Scientist: How does a small helical protein grip a site rich in greasy side chains while accommodating the charged groups scattered among them? The target is an SRPBCC family protein from Gemmatimonadota, possibly a single domain of it.

The target sequence is MATYTVSVSDLIPASAATCYGIVADYREGHPLIVPPKVFGPLVVEAGGVGAGTRVRFTMTILGITRELVADITEPEPGRKLVEVIEETGAITNFLFDPTRPAETRVTIETIFPLVAGLRGAVERWITERTLPRIYREELQRLAEVCKRRGGATR

The starting binder, 68 residues long, is DDDDLDFEILRVVLELAKKYPDDFAAEFRRLVDDFRDNDGDEDDEERRRRARRVVRKILRFLRIPFPI

Modelled complex:
Amino acid sequence: MATYTVSVSDLIPASAATCYGIVADYREGHPLIVPPKVFGPLVVEAGGVGAGTRVRFTMTILGITRELVADITEPEPGRKLVEVIEETGAITNFLFDPTRPAETRVTIETIFPLVAGLRGAVERWITERTLPRIYREELQRLAEVCKRRGGATR
Amino acid sequence: DDDDLDFEILRVVLELAKKYPDDFAAEFRRLVDDFRDNDGDEDDEERRRRARRVVRKILRFLRIPFPI
């Protein structure tokens, strides 16, 4: 199956355990990092932390709101958290690469099925044009949450 | 900002419609052409609101999901 990928990375001044713990916690952590203009409340339908979590939420892009469901797995606990969007099969990998004891390279990357035709081409263009900014904001918010919790560098 | 992106989308939709004539191309082209043909006396803010409405019509045909 043909795909395309959008990937954004940043260095976060916190340990991998701290970063991962925030991102993997869909009840108390992950809601703090999603841009509130884009994402509605995260409704946990199963689990809540890491693998086995199922979350329902809305996204609003360019004034259009859609409801989505993500299923969470942890193929490498502490290093890789995976979200699959049921509606599209899009796969997001959250990757946590420790660079120093209190510094982690965090990557958000999404692999999209490539949709044929005009609809797919427009969708891809909009996605590639808009998603990196959303992911950069998520990483910025992650860094701020780490700072507030005192789990980052002093 | 979002309003500038609306204009980019309309331009890109018209360009892509030339490459993919067998999907929603006729409908998308009509929507963009109507937008361009009616931009005479309106001010910039009216034009931006009108562009956003056309973009929303196009987006209803799309399934743009973003993960969280």

Colleague: Each trial tests a binder mutation against the incumbent, the best design so far. All structures and outcomes are computed, and none has been measured.

Scientist: Arg56, in the binder's third helix, rests on target Ile64. Could you help me understand how valine in its place affects recognition?

Colleague: Predicted recognition looks essentially the same. Valine only grazes target Leu62 and Ile64, suggesting that arginine's length and charge add little. The starting design stays.

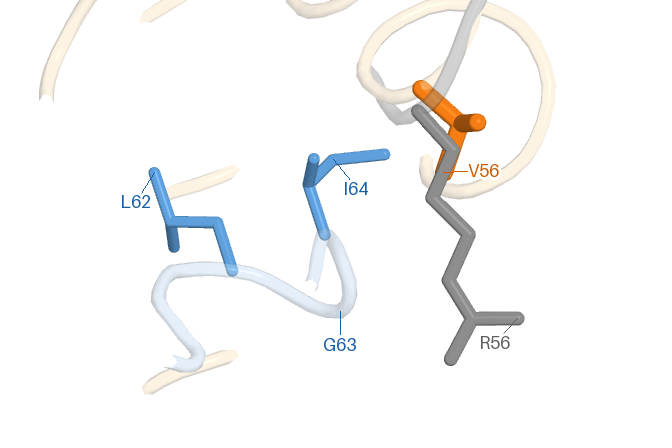
Valine in place of Arg56 near target Leu62 and Ile64, with the old side chain gray, the new orange and target residues blue. Here and below, any dashes link polar atoms that lie close in one sampled model; some don't hold up in repeat predictions, and the text doesn't count them.

Scientist: Leu16, in the first helix, lies against target Ala121 and Val122. How's binding affected by glycine there?

Colleague: Very negatively, in the prediction. No reliable binding arrangement emerges. Glycine removes the nonpolar side chain and probably loosens the helix too.

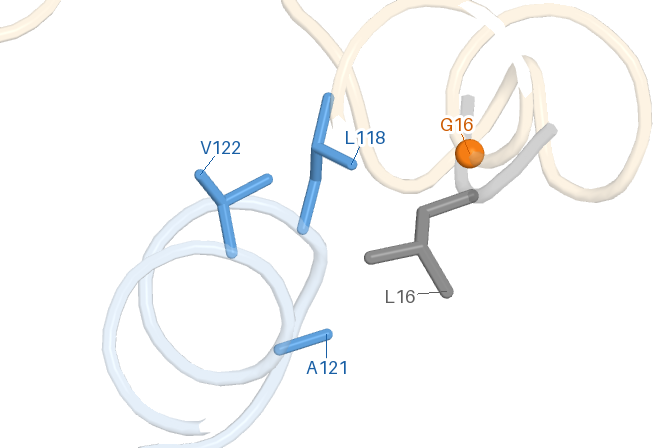
Glycine in place of Leu16, overlaid on the earlier pose, with target Leu118, Ala121 and Val122.

Scientist: Phe28, in the second helix, touches target Leu118. Can valine in its place out-bind the incumbent?

Colleague: No, it's predicted to fall short. Valine still reaches Leu118, but binder Ile9 loses target Ile126. A short, branched residue may support the surrounding packing less well.

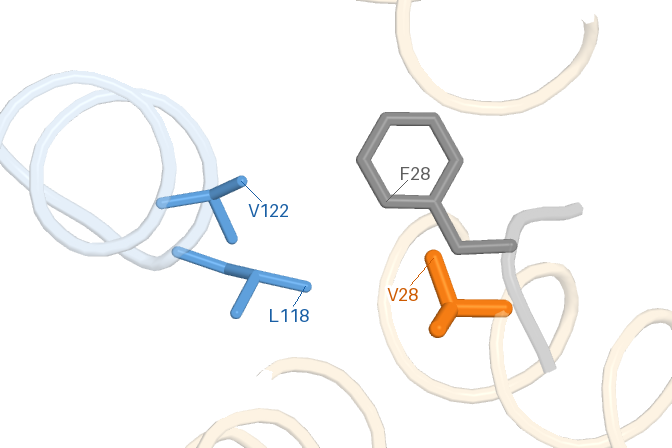
Valine in place of Phe28, with target Leu118 and Val122.

Scientist: And what does methionine in place of Phe28, against that same leucine, do for recognition?

Colleague: Predicted recognition improves, so Met28 joins the incumbent. It keeps the Leu118 contact, while binder Phe66 gains target Phe39 and Thr130. Perhaps a long, flexible side chain lets the binder settle better than either a ring or a short branch does.

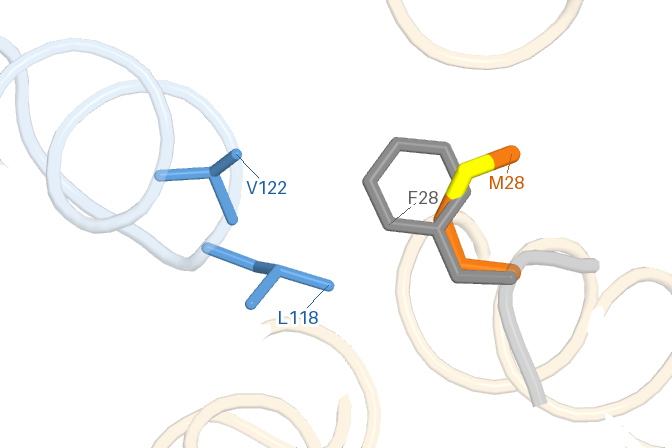
Methionine in place of Phe28, with target Leu118 and Val122.

Scientist: Phe24, also in the second helix, leans on target Leu118 and Arg119. How's binding affected by asparagine there?

Colleague: It isn't, really, as modelled. Asparagine merely brushes Leu118, and the binder shifts. Some backbone hydrogen bonds go, but others form, including one from binder Asp22 to the backbone of target Leu118, which may compensate. Phe24 stays.

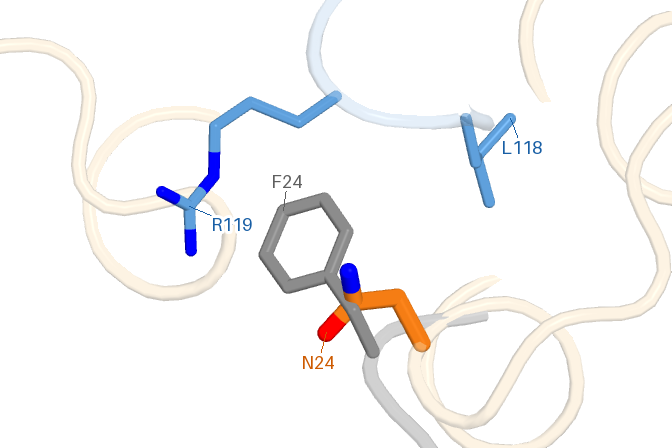
Asparagine in place of Phe24, with target Leu118 and Arg119.

Scientist: The binder's last residue, Ile68, nestles among target Tyr26, Val34, Phe39, Leu42, Val55 and Phe57, with backbone hydrogen bonds to His30 and Glu83. Can leucine there out-bind the incumbent?

Colleague: No, the prediction is a tie. Leucine loses Val34, Val55 and His30 but keeps the rest, apparently enough for a similarly greasy residue.

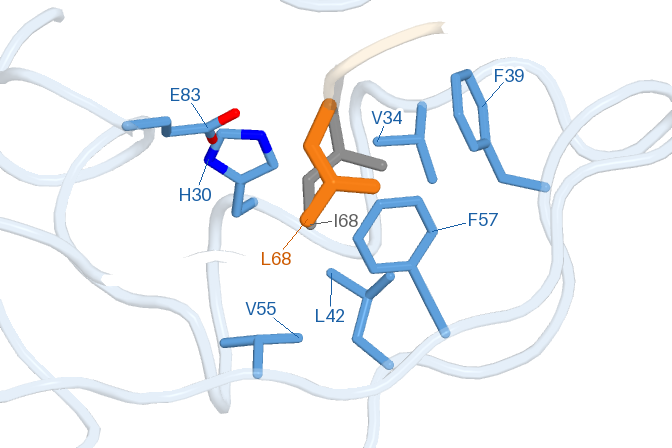
Leucine in place of Ile68, with target His30, Val34, Phe39, Leu42, Val55, Phe57 and Glu83.

Scientist: I wonder about recognition with arginine in place of Ile68, given those nonpolar neighbours.

Colleague: It looks essentially the same in the model. Yet arginine abandons the pocket and only skims target Arg66, while binder Phe66 loses target Phe39 and Thr130. The contacts don't explain the tie. We keep Ile68.

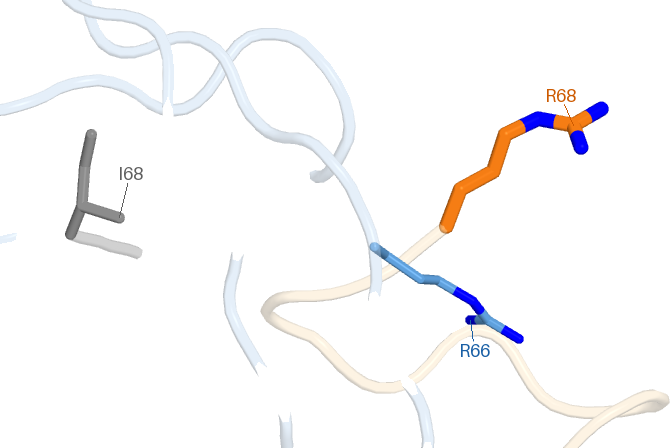
Arginine in place of Ile68 near target Arg66, with the old binder overlaid on the new pose.

Scientist: Tyr20, in the loop after the first helix, covers target Gly117, Leu118 and Ala121. How's binding affected by glutamate there?

Colleague: Predicted binding drops sharply. Only the Leu118 contact survives. A broad ring plausibly suits this nonpolar patch better than a charged group that prefers water.

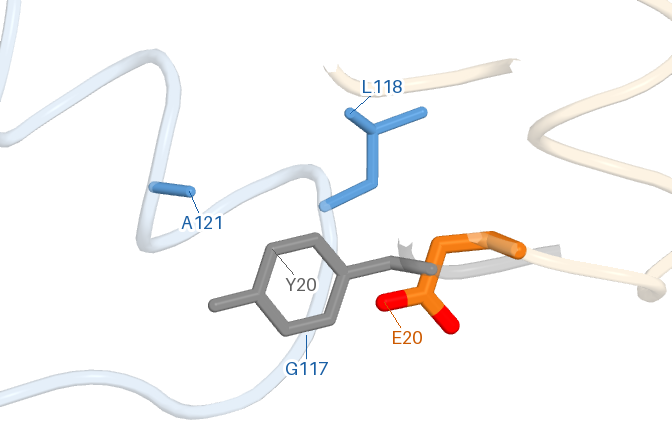
Glutamate in place of Tyr20, with target Gly117, Leu118 and Ala121.

Scientist: Glu8, in the first helix, touches target Trp125 and forms a salt bridge with Arg129. Can valine in its place beat the incumbent?

Colleague: No, its computed binding is weaker. Valine still meets Trp125 but cannot pair with the arginine, which is the likely cost.

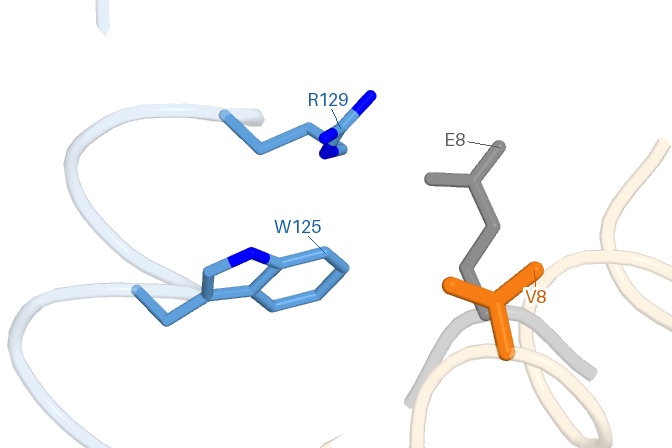
Valine in place of Glu8, with target Trp125 and Arg129.

Scientist: Back to Phe24, on target Leu118 and Arg119. What is the effect of valine there on recognition?

Colleague: Predicted recognition suffers. Valine hardly reaches Leu118, and binder Pro67 loses target Tyr135. Losing the ring can't be the whole explanation, since asparagine ties. Valine may lack the compensating rearrangement.

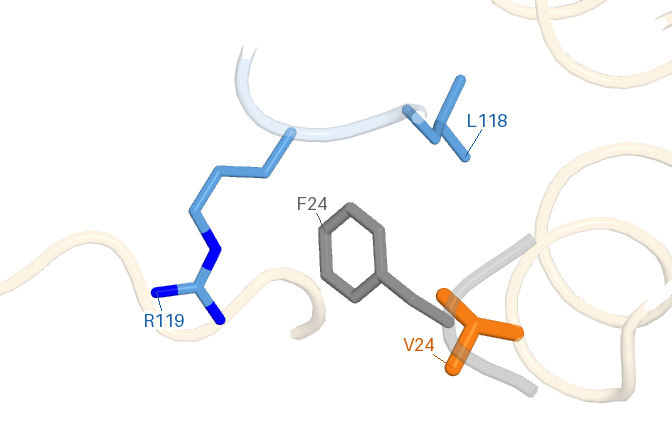
Valine in place of Phe24, with target Leu118 and Arg119.

Scientist: Val12, in the first helix, sits against target Trp125. How's binding affected by tyrosine in its place?

Colleague: Very negatively, according to the model. Tyrosine touches Trp125 too, but binder Leu16 trades target Val122 for Leu118, and binder Tyr20 loses target Ala121. The extra bulk probably disturbs how the helix lies.

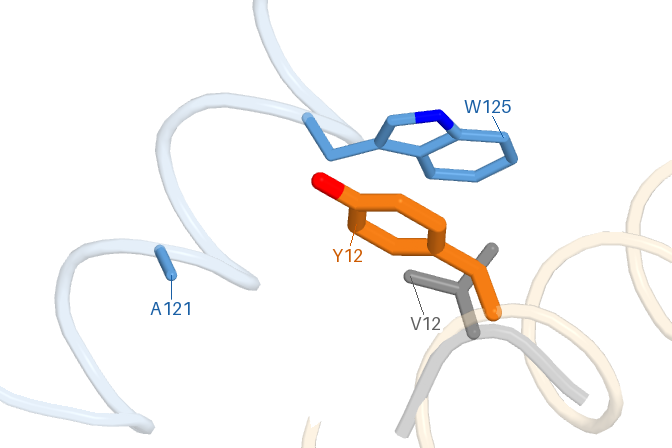
Tyrosine in place of Val12, with target Ala121 and Trp125.

Scientist: Leu59, in the third helix, contacts target Leu62 and Ile64, and its backbone hydrogen-bonds to target Arg66. Can valine there out-bind the incumbent?

Colleague: Yes, it's predicted to, and Val59 is carried forward alongside Met28. Those contacts all persist. Binder Arg60 adds a backbone hydrogen bond to target Arg66 and binder Ile9 gains target Leu62, though binder Pro67 loses target Thr110. The smaller side chain may allow a closer approach.

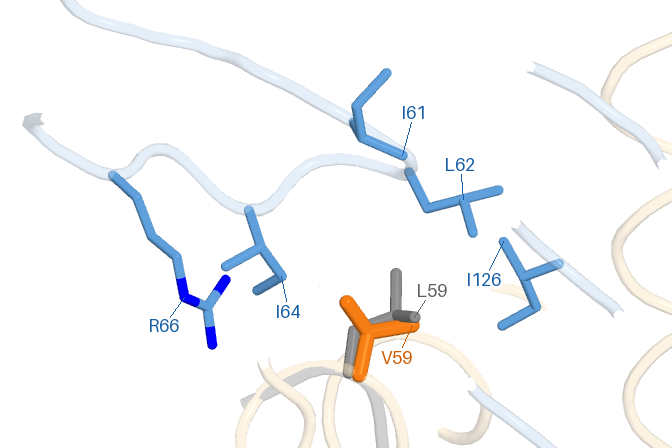
Valine in place of Leu59, with target Ile61, Leu62, Ile64, Arg66 and Ile126.

Scientist: Help me understand recognition with isoleucine in place of Leu16, the residue against target Ala121 and Val122.

Colleague: Predicted recognition suffers badly. Isoleucine keeps both and adds target Leu118, but binder Tyr20, Arg60 and Phe66 lose target Ala121, Arg66 and Thr127, respectively. Taken with glycine, this suggests the position needs leucine's shape as well as its size.

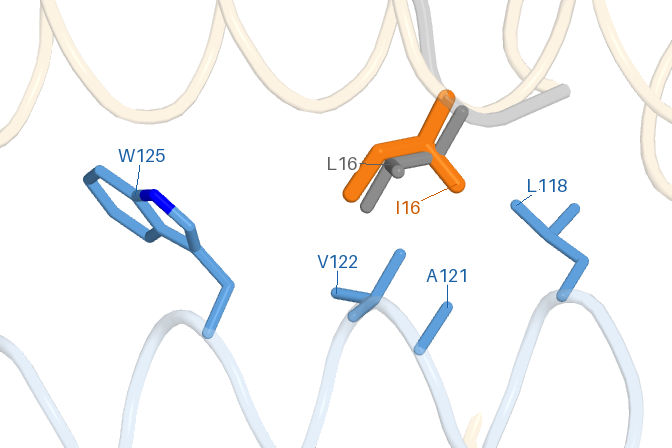
Isoleucine in place of Leu16, with target Leu118, Ala121, Val122 and Trp125.

Scientist: The binder's own Leu62, in its tail, lies on target Arg119 and Glu123, with a backbone hydrogen bond to target Arg66. How's binding affected by glutamate there?

Colleague: It's predicted to be far weaker. That bond holds, but the packing disappears, as does binder Arg63's backbone bond to Glu123. Leucine presumably uses the carbon stems of those charged residues, whereas glutamate may be repelled by Glu123.

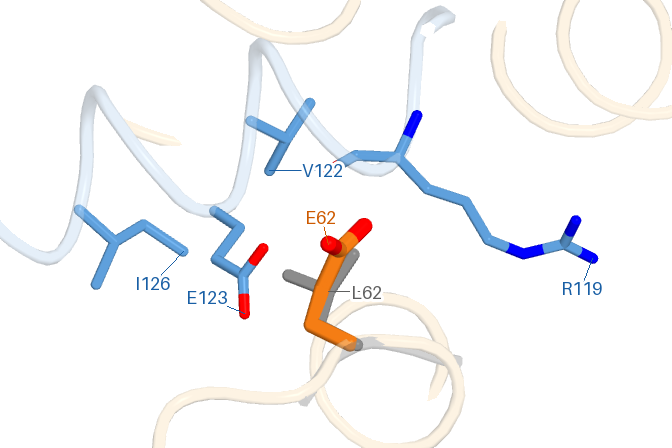
Glutamate in place of binder Leu62, with target Arg119, Val122, Glu123 and Ile126.

Scientist: Phe61 ends the third helix and makes a backbone hydrogen bond to target Arg119. Can arginine in its place outdo the incumbent?

Colleague: No, it ties in the prediction. The bond survives despite two positive charges now sitting close together. The backbone seems to matter more than the side chain here, and Phe61 stays.

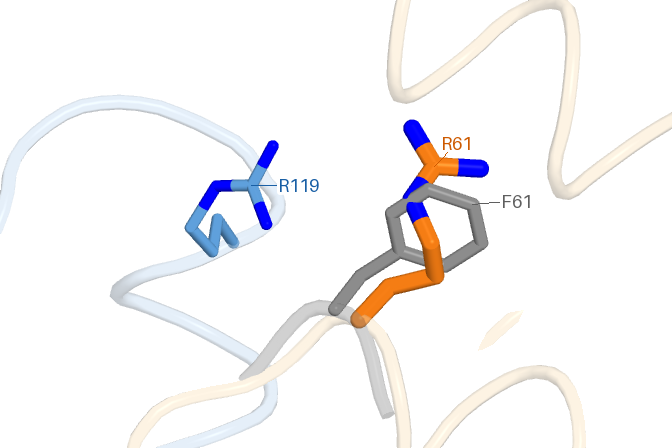
Arginine in place of Phe61, with target Arg119.

Scientist: How does recognition respond to tryptophan in place of Glu8, the partner of target Trp125 and Arg129?

Colleague: It suffers, as modelled. The new ring meets Trp125, but the salt bridge goes, and binder Leu5 loses Arg129 too. Both a small and a large nonpolar replacement do worse, pointing to the charge pair.

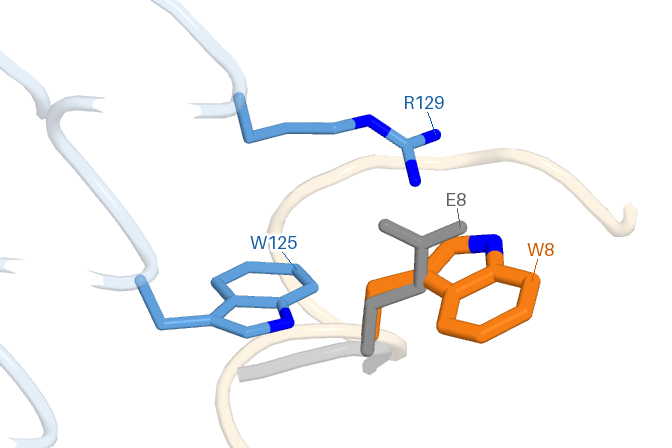
Tryptophan in place of Glu8, with target Trp125 and Arg129.

Scientist: How's binding affected by proline in place of Tyr20, which spans target Gly117, Leu118 and Ala121?

Colleague: Predicted binding falls a long way. Proline makes no lasting contact with the target. Like glutamate, it leaves the patch poorly covered, and it may also constrain the loop.

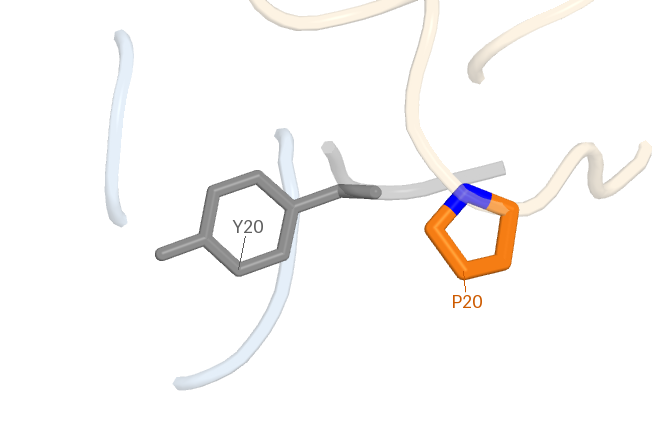
Proline in place of Tyr20, with the old binder overlaid on the new pose and no target residue close enough to show.

Scientist: Which design comes out best overall?

Colleague: The one with methionine in place of Phe28 and valine in place of Leu59. It's predicted to bind far better than the start, and its modelled interface is confident.

Its sequence is DDDDLDFEILRVVLELAKKYPDDFAAEMRRLVDDFRDNDGDEDDEERRRRARRVVRKIVRFLRIPFPI

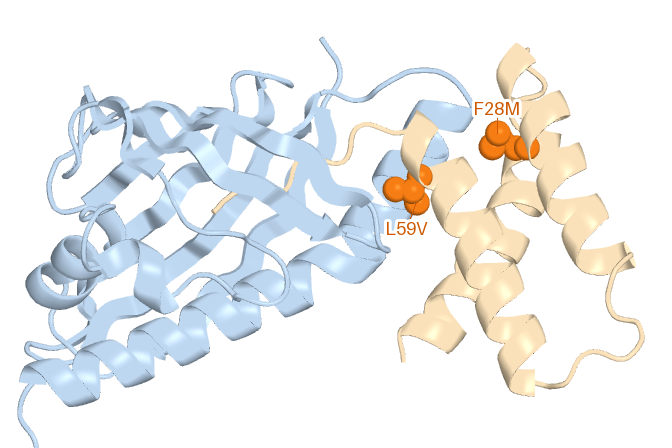
The final complex, with the target pale blue, the binder pale orange and the changed side chains as orange spheres.

Scientist: So what does this target want from a binder?

Colleague: The predictions favor a closely fitted nonpolar face along the target helix running from Leu118 to Arg129. On the binder, that means compact Val12, leucine specifically at 16, the broad ring of Tyr20 and flexible Met28, with Glu8 pairing with target Arg129. Binder Val59 suits target Leu62 and Ile64, while binder Leu62 covers target Arg119 and Glu123 amid a run of backbone hydrogen bonds.

The binder's tail also makes extensive nonpolar contacts through Phe66 and Ile68, although Phe66 is untested and position 68 tolerates even arginine. Binder positions 56 and 61 accept the replacements tried, and 24 accepts asparagine.

The predictions argue against tyrosine's bulk at 12, glycine or isoleucine at 16, glutamate or proline at 20, glutamate at 62, valine at 24 or 28, and giving up the negative charge at 8.